Researcher: The target is a DRBM domain-containing protein from Trametes: MPRYLVELNNYLQKQGQSSALGWTESQTGAGNNILWTMTCKLNGEVMGSATAHQKGAAKEEAARQTLVTLGLLAEGGSAQ

The starting binder is a nanobody: QVQLVESGGGLVQPGRSLRLSCAASGYTGSIRTMAWYRQAPGKQRELVASIFSAGFTIYADSVKGRFTISRDNGKNTVYLQMNSLKPEDTAVYYCNVGLNKYWGQGTQVTVSS

Where do they meet?

Modeller: Numbering runs sequentially along each chain, not by an antibody scheme. In the binder's CDR2, Phe52 and Phe56 cover a largely hydrophobic target patch that includes Leu12, Leu42, Met47 and Leu70. Beside it, the target's Glu45 forms a salt bridge with Arg32 of CDR1. All structures and outcomes here are computed, not measured, with each effect drawn from comparing predicted interfaces.

Researcher: Call the best design so far the parent. Does the R32K, F56Y, I58F variant retain, exceed or fall short of its binding?

Modeller: It is predicted to fall short, with no reliable pose. Lysine may not reproduce Arg32's bonds to target Glu45 and Val46, and Tyr56 brings a hydroxyl to a greasy patch, but the three mutations cannot be separated.

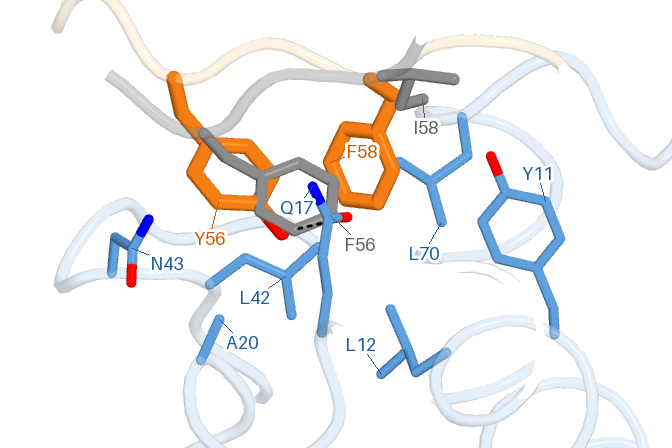
F56Y and I58F near target Tyr11, Leu42 and Leu70, with old side chains gray, new ones orange and target residues blue. In every panel, a dashed line is a polar contact in that particular model; only those that persist from model to model count as bonds in the text.

Researcher: Does L99T reduce affinity?

Modeller: No, predicted affinity stays about level. Leu99 rests against target Thr69, which threonine only grazes, so that contact seems to matter little. The parent stays.

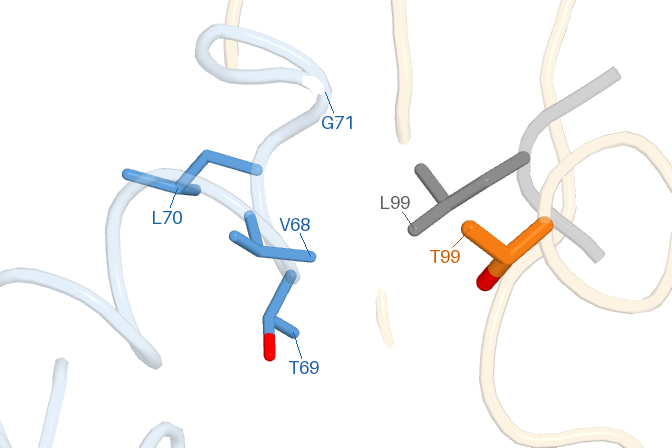
L99T beside target Val68 to Gly71.

Researcher: Is binding impaired by T57I?

Modeller: No, it is predicted to be preserved. Either residue bonds to target Gln17 through its backbone. New contacts elsewhere bring no clear gain, and the mutation is set aside.

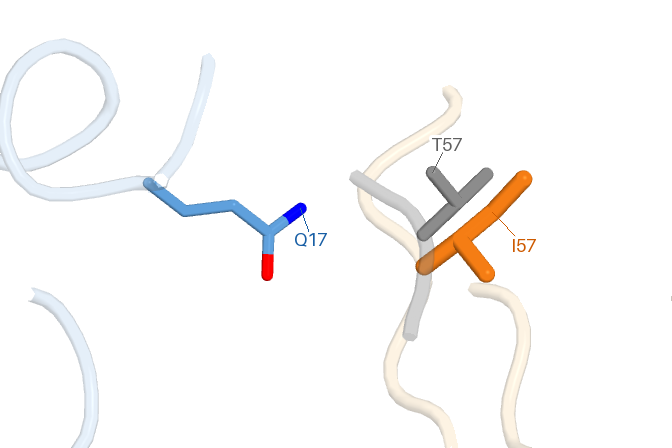
T57I beside target Gln17.

Researcher: Do I58A, L99T and N100Y together hurt binding?

Modeller: No, they are predicted to help, and this becomes the parent. Asn100 had no stable contact, whereas Tyr100 lies against target Val68, Ala74 and Glu75 and bonds to the Leu73 backbone. Ala58 meets target Tyr11, and Thr99 stays on Thr69. The binder shifts, bringing its Leu47 onto target Gly71 and Leu72 and its Ser50 to the Leu70 backbone, while Ser53 loses its bonds to Glu45. The added ring and smaller residue 58 may both contribute.

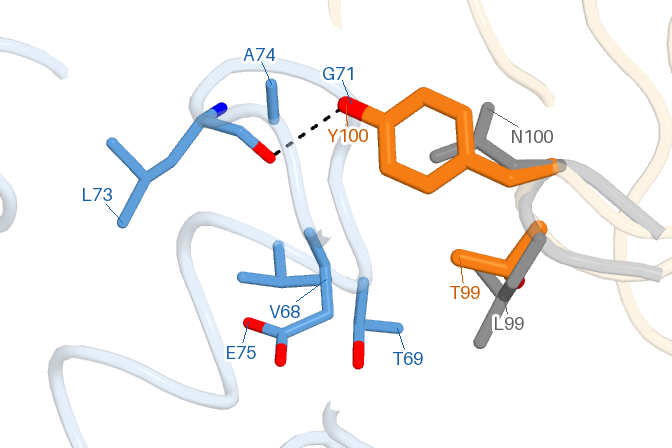
N100Y and L99T near target Val68, Thr69 and Leu73, with the old binder laid onto the new pose.

Researcher: Is complex formation favoured or disfavoured by Y59L?

Modeller: Disfavoured, in the prediction. The Tyr59 backbone bonds to target Tyr11 and Gln15, but leucine keeps only the first. Binder Lys64 also loses a bond to Gln15, suggesting a looser hold on that helix.

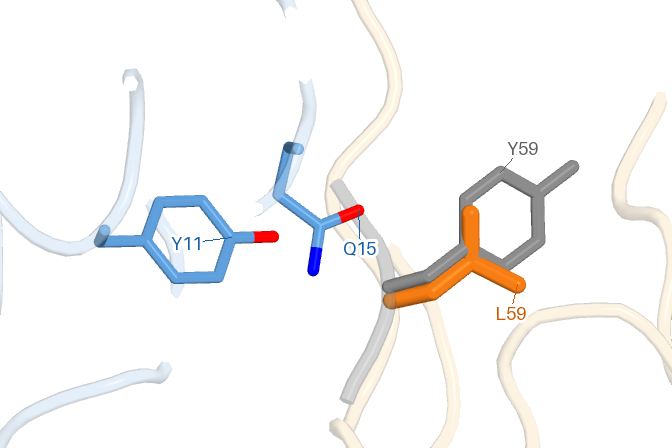
Y59L beside target Tyr11 and Gln15.

Researcher: On this parent, does T57I favour binding or disfavour it?

Modeller: It favours predicted binding and is carried forward. The backbone bond to target Gln17 persists, and binder Tyr100 gains one to the Val68 backbone. The benefit looks indirect and, since this mutation was neutral earlier, dependent on its surroundings.

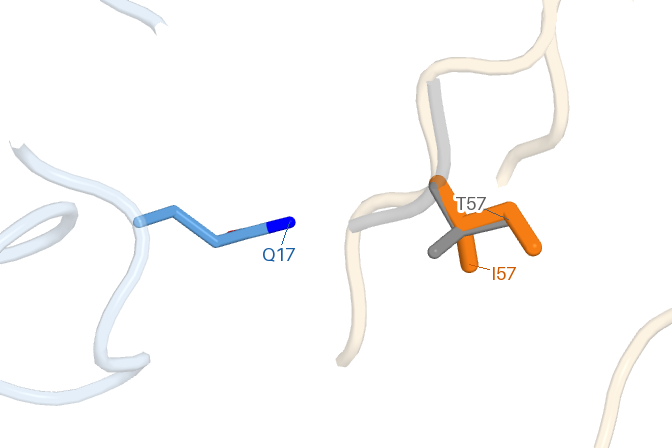
T57I beside target Gln17.

Researcher: Does S53A retain, exceed or fall short of the parent's binding?

Modeller: It retains it, as modelled. Serine and alanine both just brush target Glu45, so the hydroxyl seems dispensable in this pose. Ser53 stays.

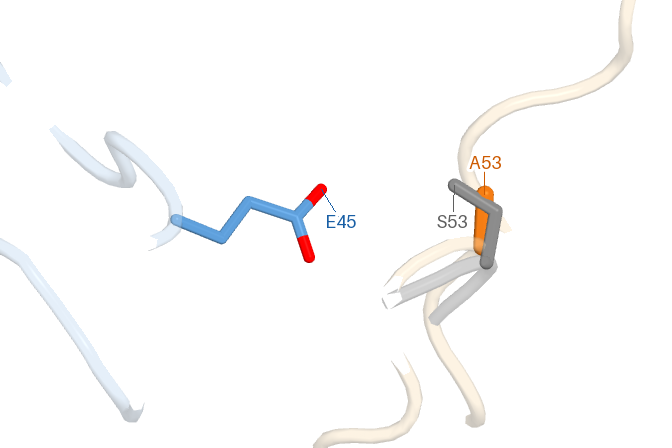
S53A beside target Glu45.

Researcher: Do S50Y, Y59W and Y100H reduce affinity?

Modeller: Yes, predicted affinity drops sharply, and no credible pose emerges. All three parent residues make hydrogen bonds to the target. A ring replacing little Ser50 might collide with target Leu70, though no single mutation can be blamed.

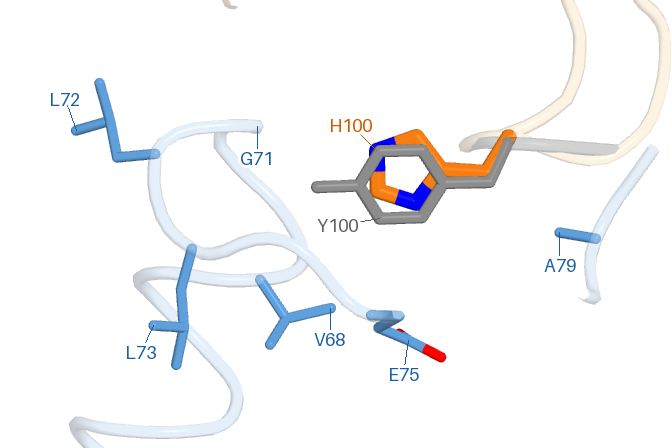
Y100H near target Val68, Leu73 and Glu75, with the variant laid onto the parent's pose.

Researcher: Is binding impaired by F52V, F56E and Y100F?

Modeller: Yes, severely in the prediction, which leaves the pose uncertain. Both parent phenylalanines cover target Met47 and Leu70. Shrinking one and charging the other probably spoils that packing, while Phe100 lacks tyrosine's hydrogen-bonding hydroxyl. Their separate costs are unknown.

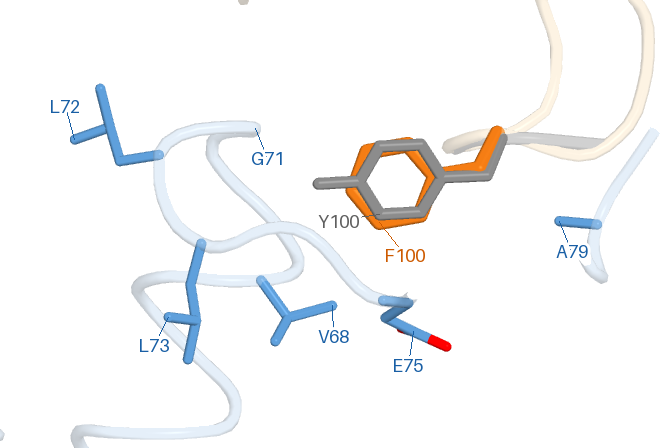
Y100F near target Val68 and Leu73, with the variant laid onto the parent's pose.

Researcher: Does I57L hurt binding?

Modeller: Yes, it hurts predicted binding. The backbone bond to target Gln17 survives, and binder Lys64 loses its packing against Gln15 while bonds to target Glu45 appear. Isoleucine's branching near the backbone may brace the strand, but the contacts give no clear explanation.

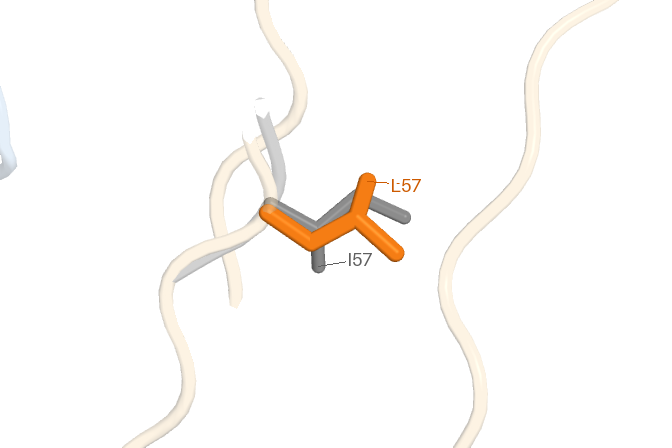
I57L, with no target residue close enough to be drawn.

Researcher: Is complex formation favoured or disfavoured by Y59N?

Modeller: Neither, by the prediction, so Tyr59 stays. Asparagine keeps both backbone bonds, to target Tyr11 and Gln15, which suggests the ring itself is unnecessary.

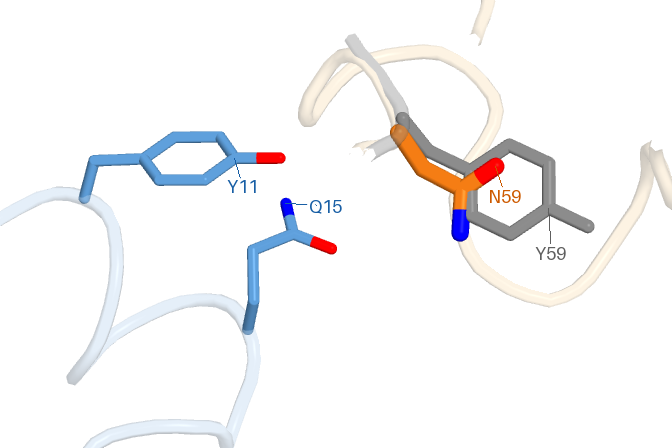
Y59N beside target Tyr11 and Gln15.

Researcher: Do R32F, A58I and Y100K favour binding or disfavour it?

Modeller: They are predicted to disfavour it. Phe32 touches target Glu45 and Thr69 but cannot form the salt bridge. Lys100 gives up the bonds to target Val68 and Leu73, and Ile58 makes only glancing contacts. The pose shifts, restoring CDR2 bonds to Glu45 but losing the contacts of binder Leu47 and Ser50. Any of the three could contribute.

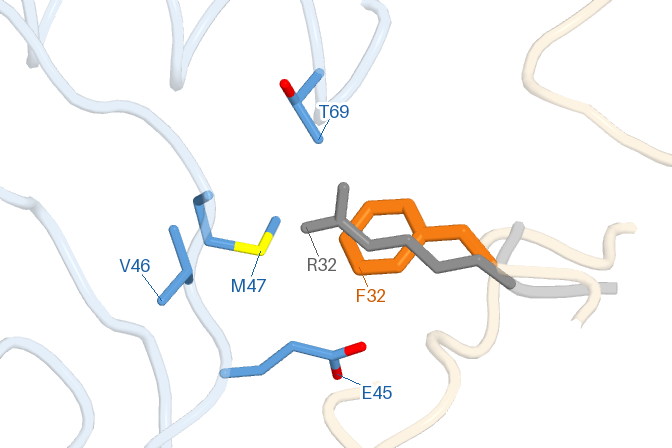
R32F near target Glu45, Val46 and Thr69.

Researcher: Does Y59D retain, exceed or fall short of the parent's binding?

Modeller: It falls far short in the prediction. Like leucine, aspartate loses the backbone bond to target Gln15, and binder Phe56 also leaves Met47. Since similarly sized asparagine is tolerated, the negative charge is a likely cause.

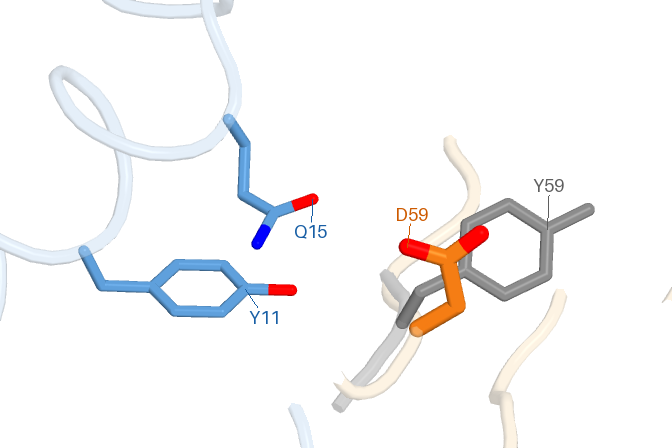
Y59D beside target Tyr11 and Gln15.

Researcher: Do S53E, I57L and Y102F reduce affinity?

Modeller: Yes, computed affinity falls, though the contacts don't show why. Residue 53 still skims target Glu45, residue 57 still bonds to Gln17, and residue 102 has no lasting contact either way. I57L is unfavourable alone and may be enough.

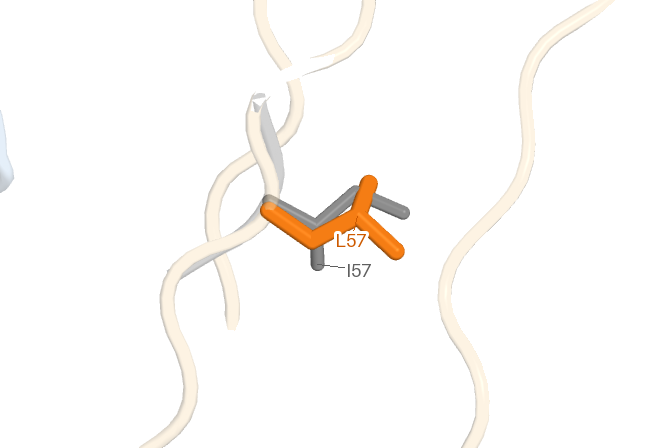
I57L, with no target residue near enough to show.

Researcher: Is binding impaired by F56M?

Modeller: Yes, predicted binding is greatly impaired, with no dependable pose. Phe56 sits among target Gln17, Ala20, Leu42, Met47 and Leu70. Methionine is hydrophobic too, so this patch probably needs the ring's broad, rigid shape.

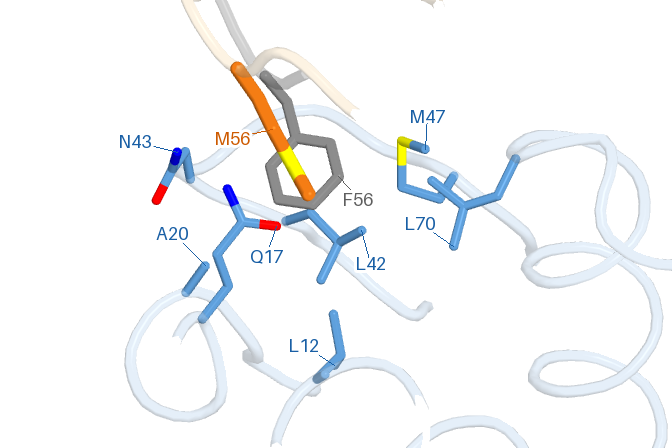
F56M among target Leu12, Ala20, Leu42, Met47 and Leu70.

Researcher: Does A54G hurt binding?

Modeller: No, it is expected to help, and it joins the parent. Alanine rests against target Glu45, whereas glycine bonds to it through the backbone. Removing the methyl group may let the loop turn into a better bonding position.

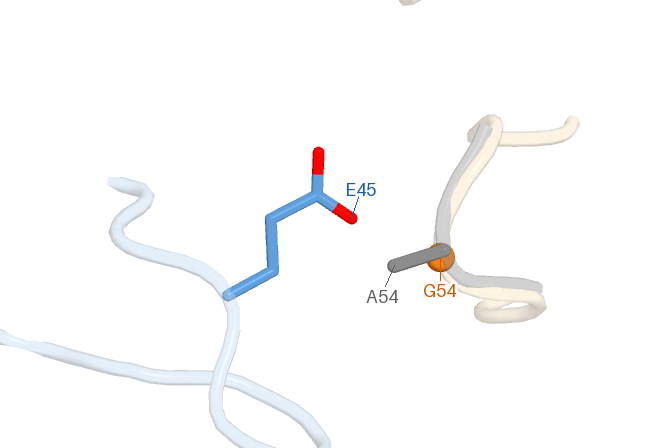
A54G beside target Glu45.

Researcher: Is complex formation favoured or disfavoured by S50R, F56L and Y100F?

Modeller: Strongly disfavoured in the model, which cannot place the binder confidently. Arginine may crowd target Leu70, leucine removes the ring from the hydrophobic patch, and phenylalanine lacks the hydroxyl for bonding near target Val68 and Leu73. These effects are not isolated.

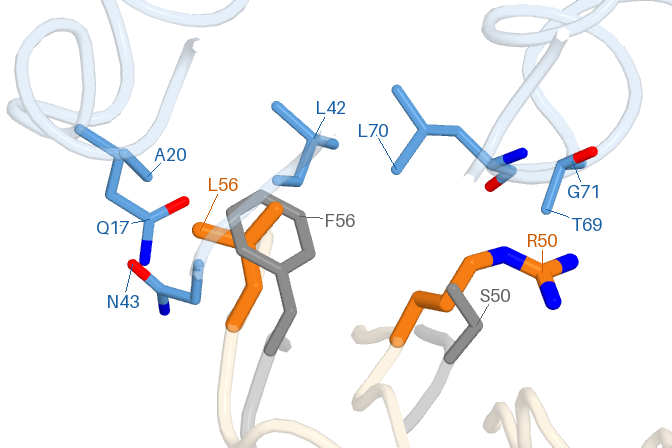
F56L and S50R near target Gln17, Leu42 and Leu70.

Researcher: Does A58R favour binding or disfavour it?

Modeller: It strongly disfavours predicted binding. Alanine hardly reaches the target, while arginine lies against Tyr11 and Leu72 and bonds to the Leu70 backbone. Yet binder Leu47 loses target Gly71 and Leu72, and Arg32 loses packing on Glu45. The long, charged side chain seems to gain contacts at other residues' expense.

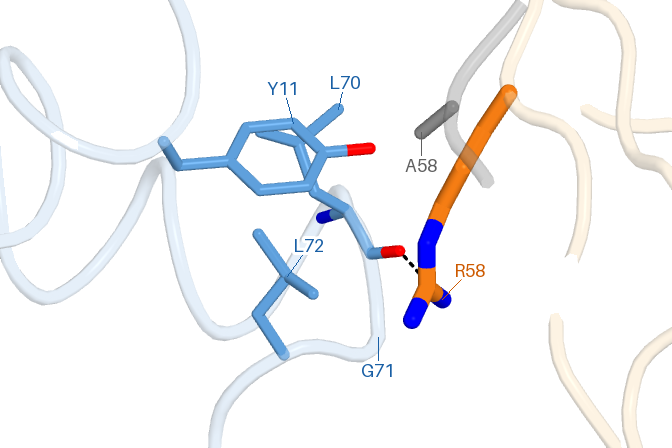
A58R near target Tyr11, Leu70, Gly71 and Leu72.

Researcher: Which design is best overall?

Modeller: The one carrying A54G, T57I, I58A, L99T and N100Y. It is predicted to bind far better than the start, with moderate confidence in its interface: QVQLVESGGGLVQPGRSLRLSCAASGYTGSIRTMAWYRQAPGKQRELVASIFSGGFIAYADSVKGRFTISRDNGKNTVYLQMNSLKPEDTAVYYCNVGTYKYWGQGTQVTVSS

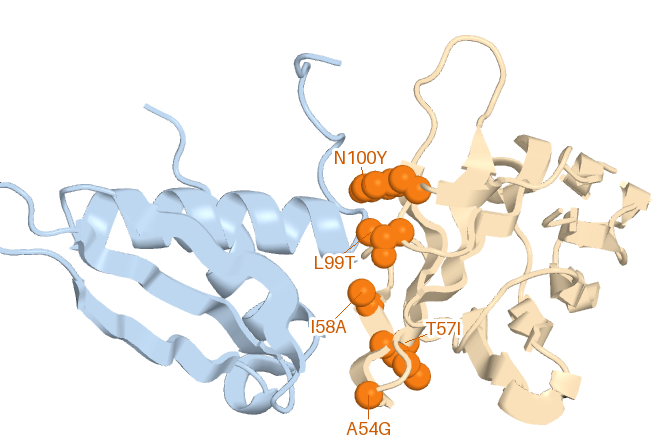
The final complex, target pale blue and binder pale orange, with side chains that differ from the start as orange spheres.

Researcher: What does this target want from a binder?

Modeller: The predictions favour Phe52 and Phe56 on the hydrophobic patch around target Leu70, Arg32 and a flexible Gly54 engaging Glu45, and Tyr100 bonding to the Val68 and Leu73 backbone. They prefer isoleucine at binder position 57 and small residues at 50 and 58, with Leu47 reaching target Gly71 and Leu72. Tyrosine or asparagine at 59 keeps the backbone bonds to target Tyr11 and Gln15, while binder Asp61 and Lys64 hold Lys14 and Gln15. They argue against losing the ring at 56, leucine at 57 or 59, arginine at 58 and aspartate at 59.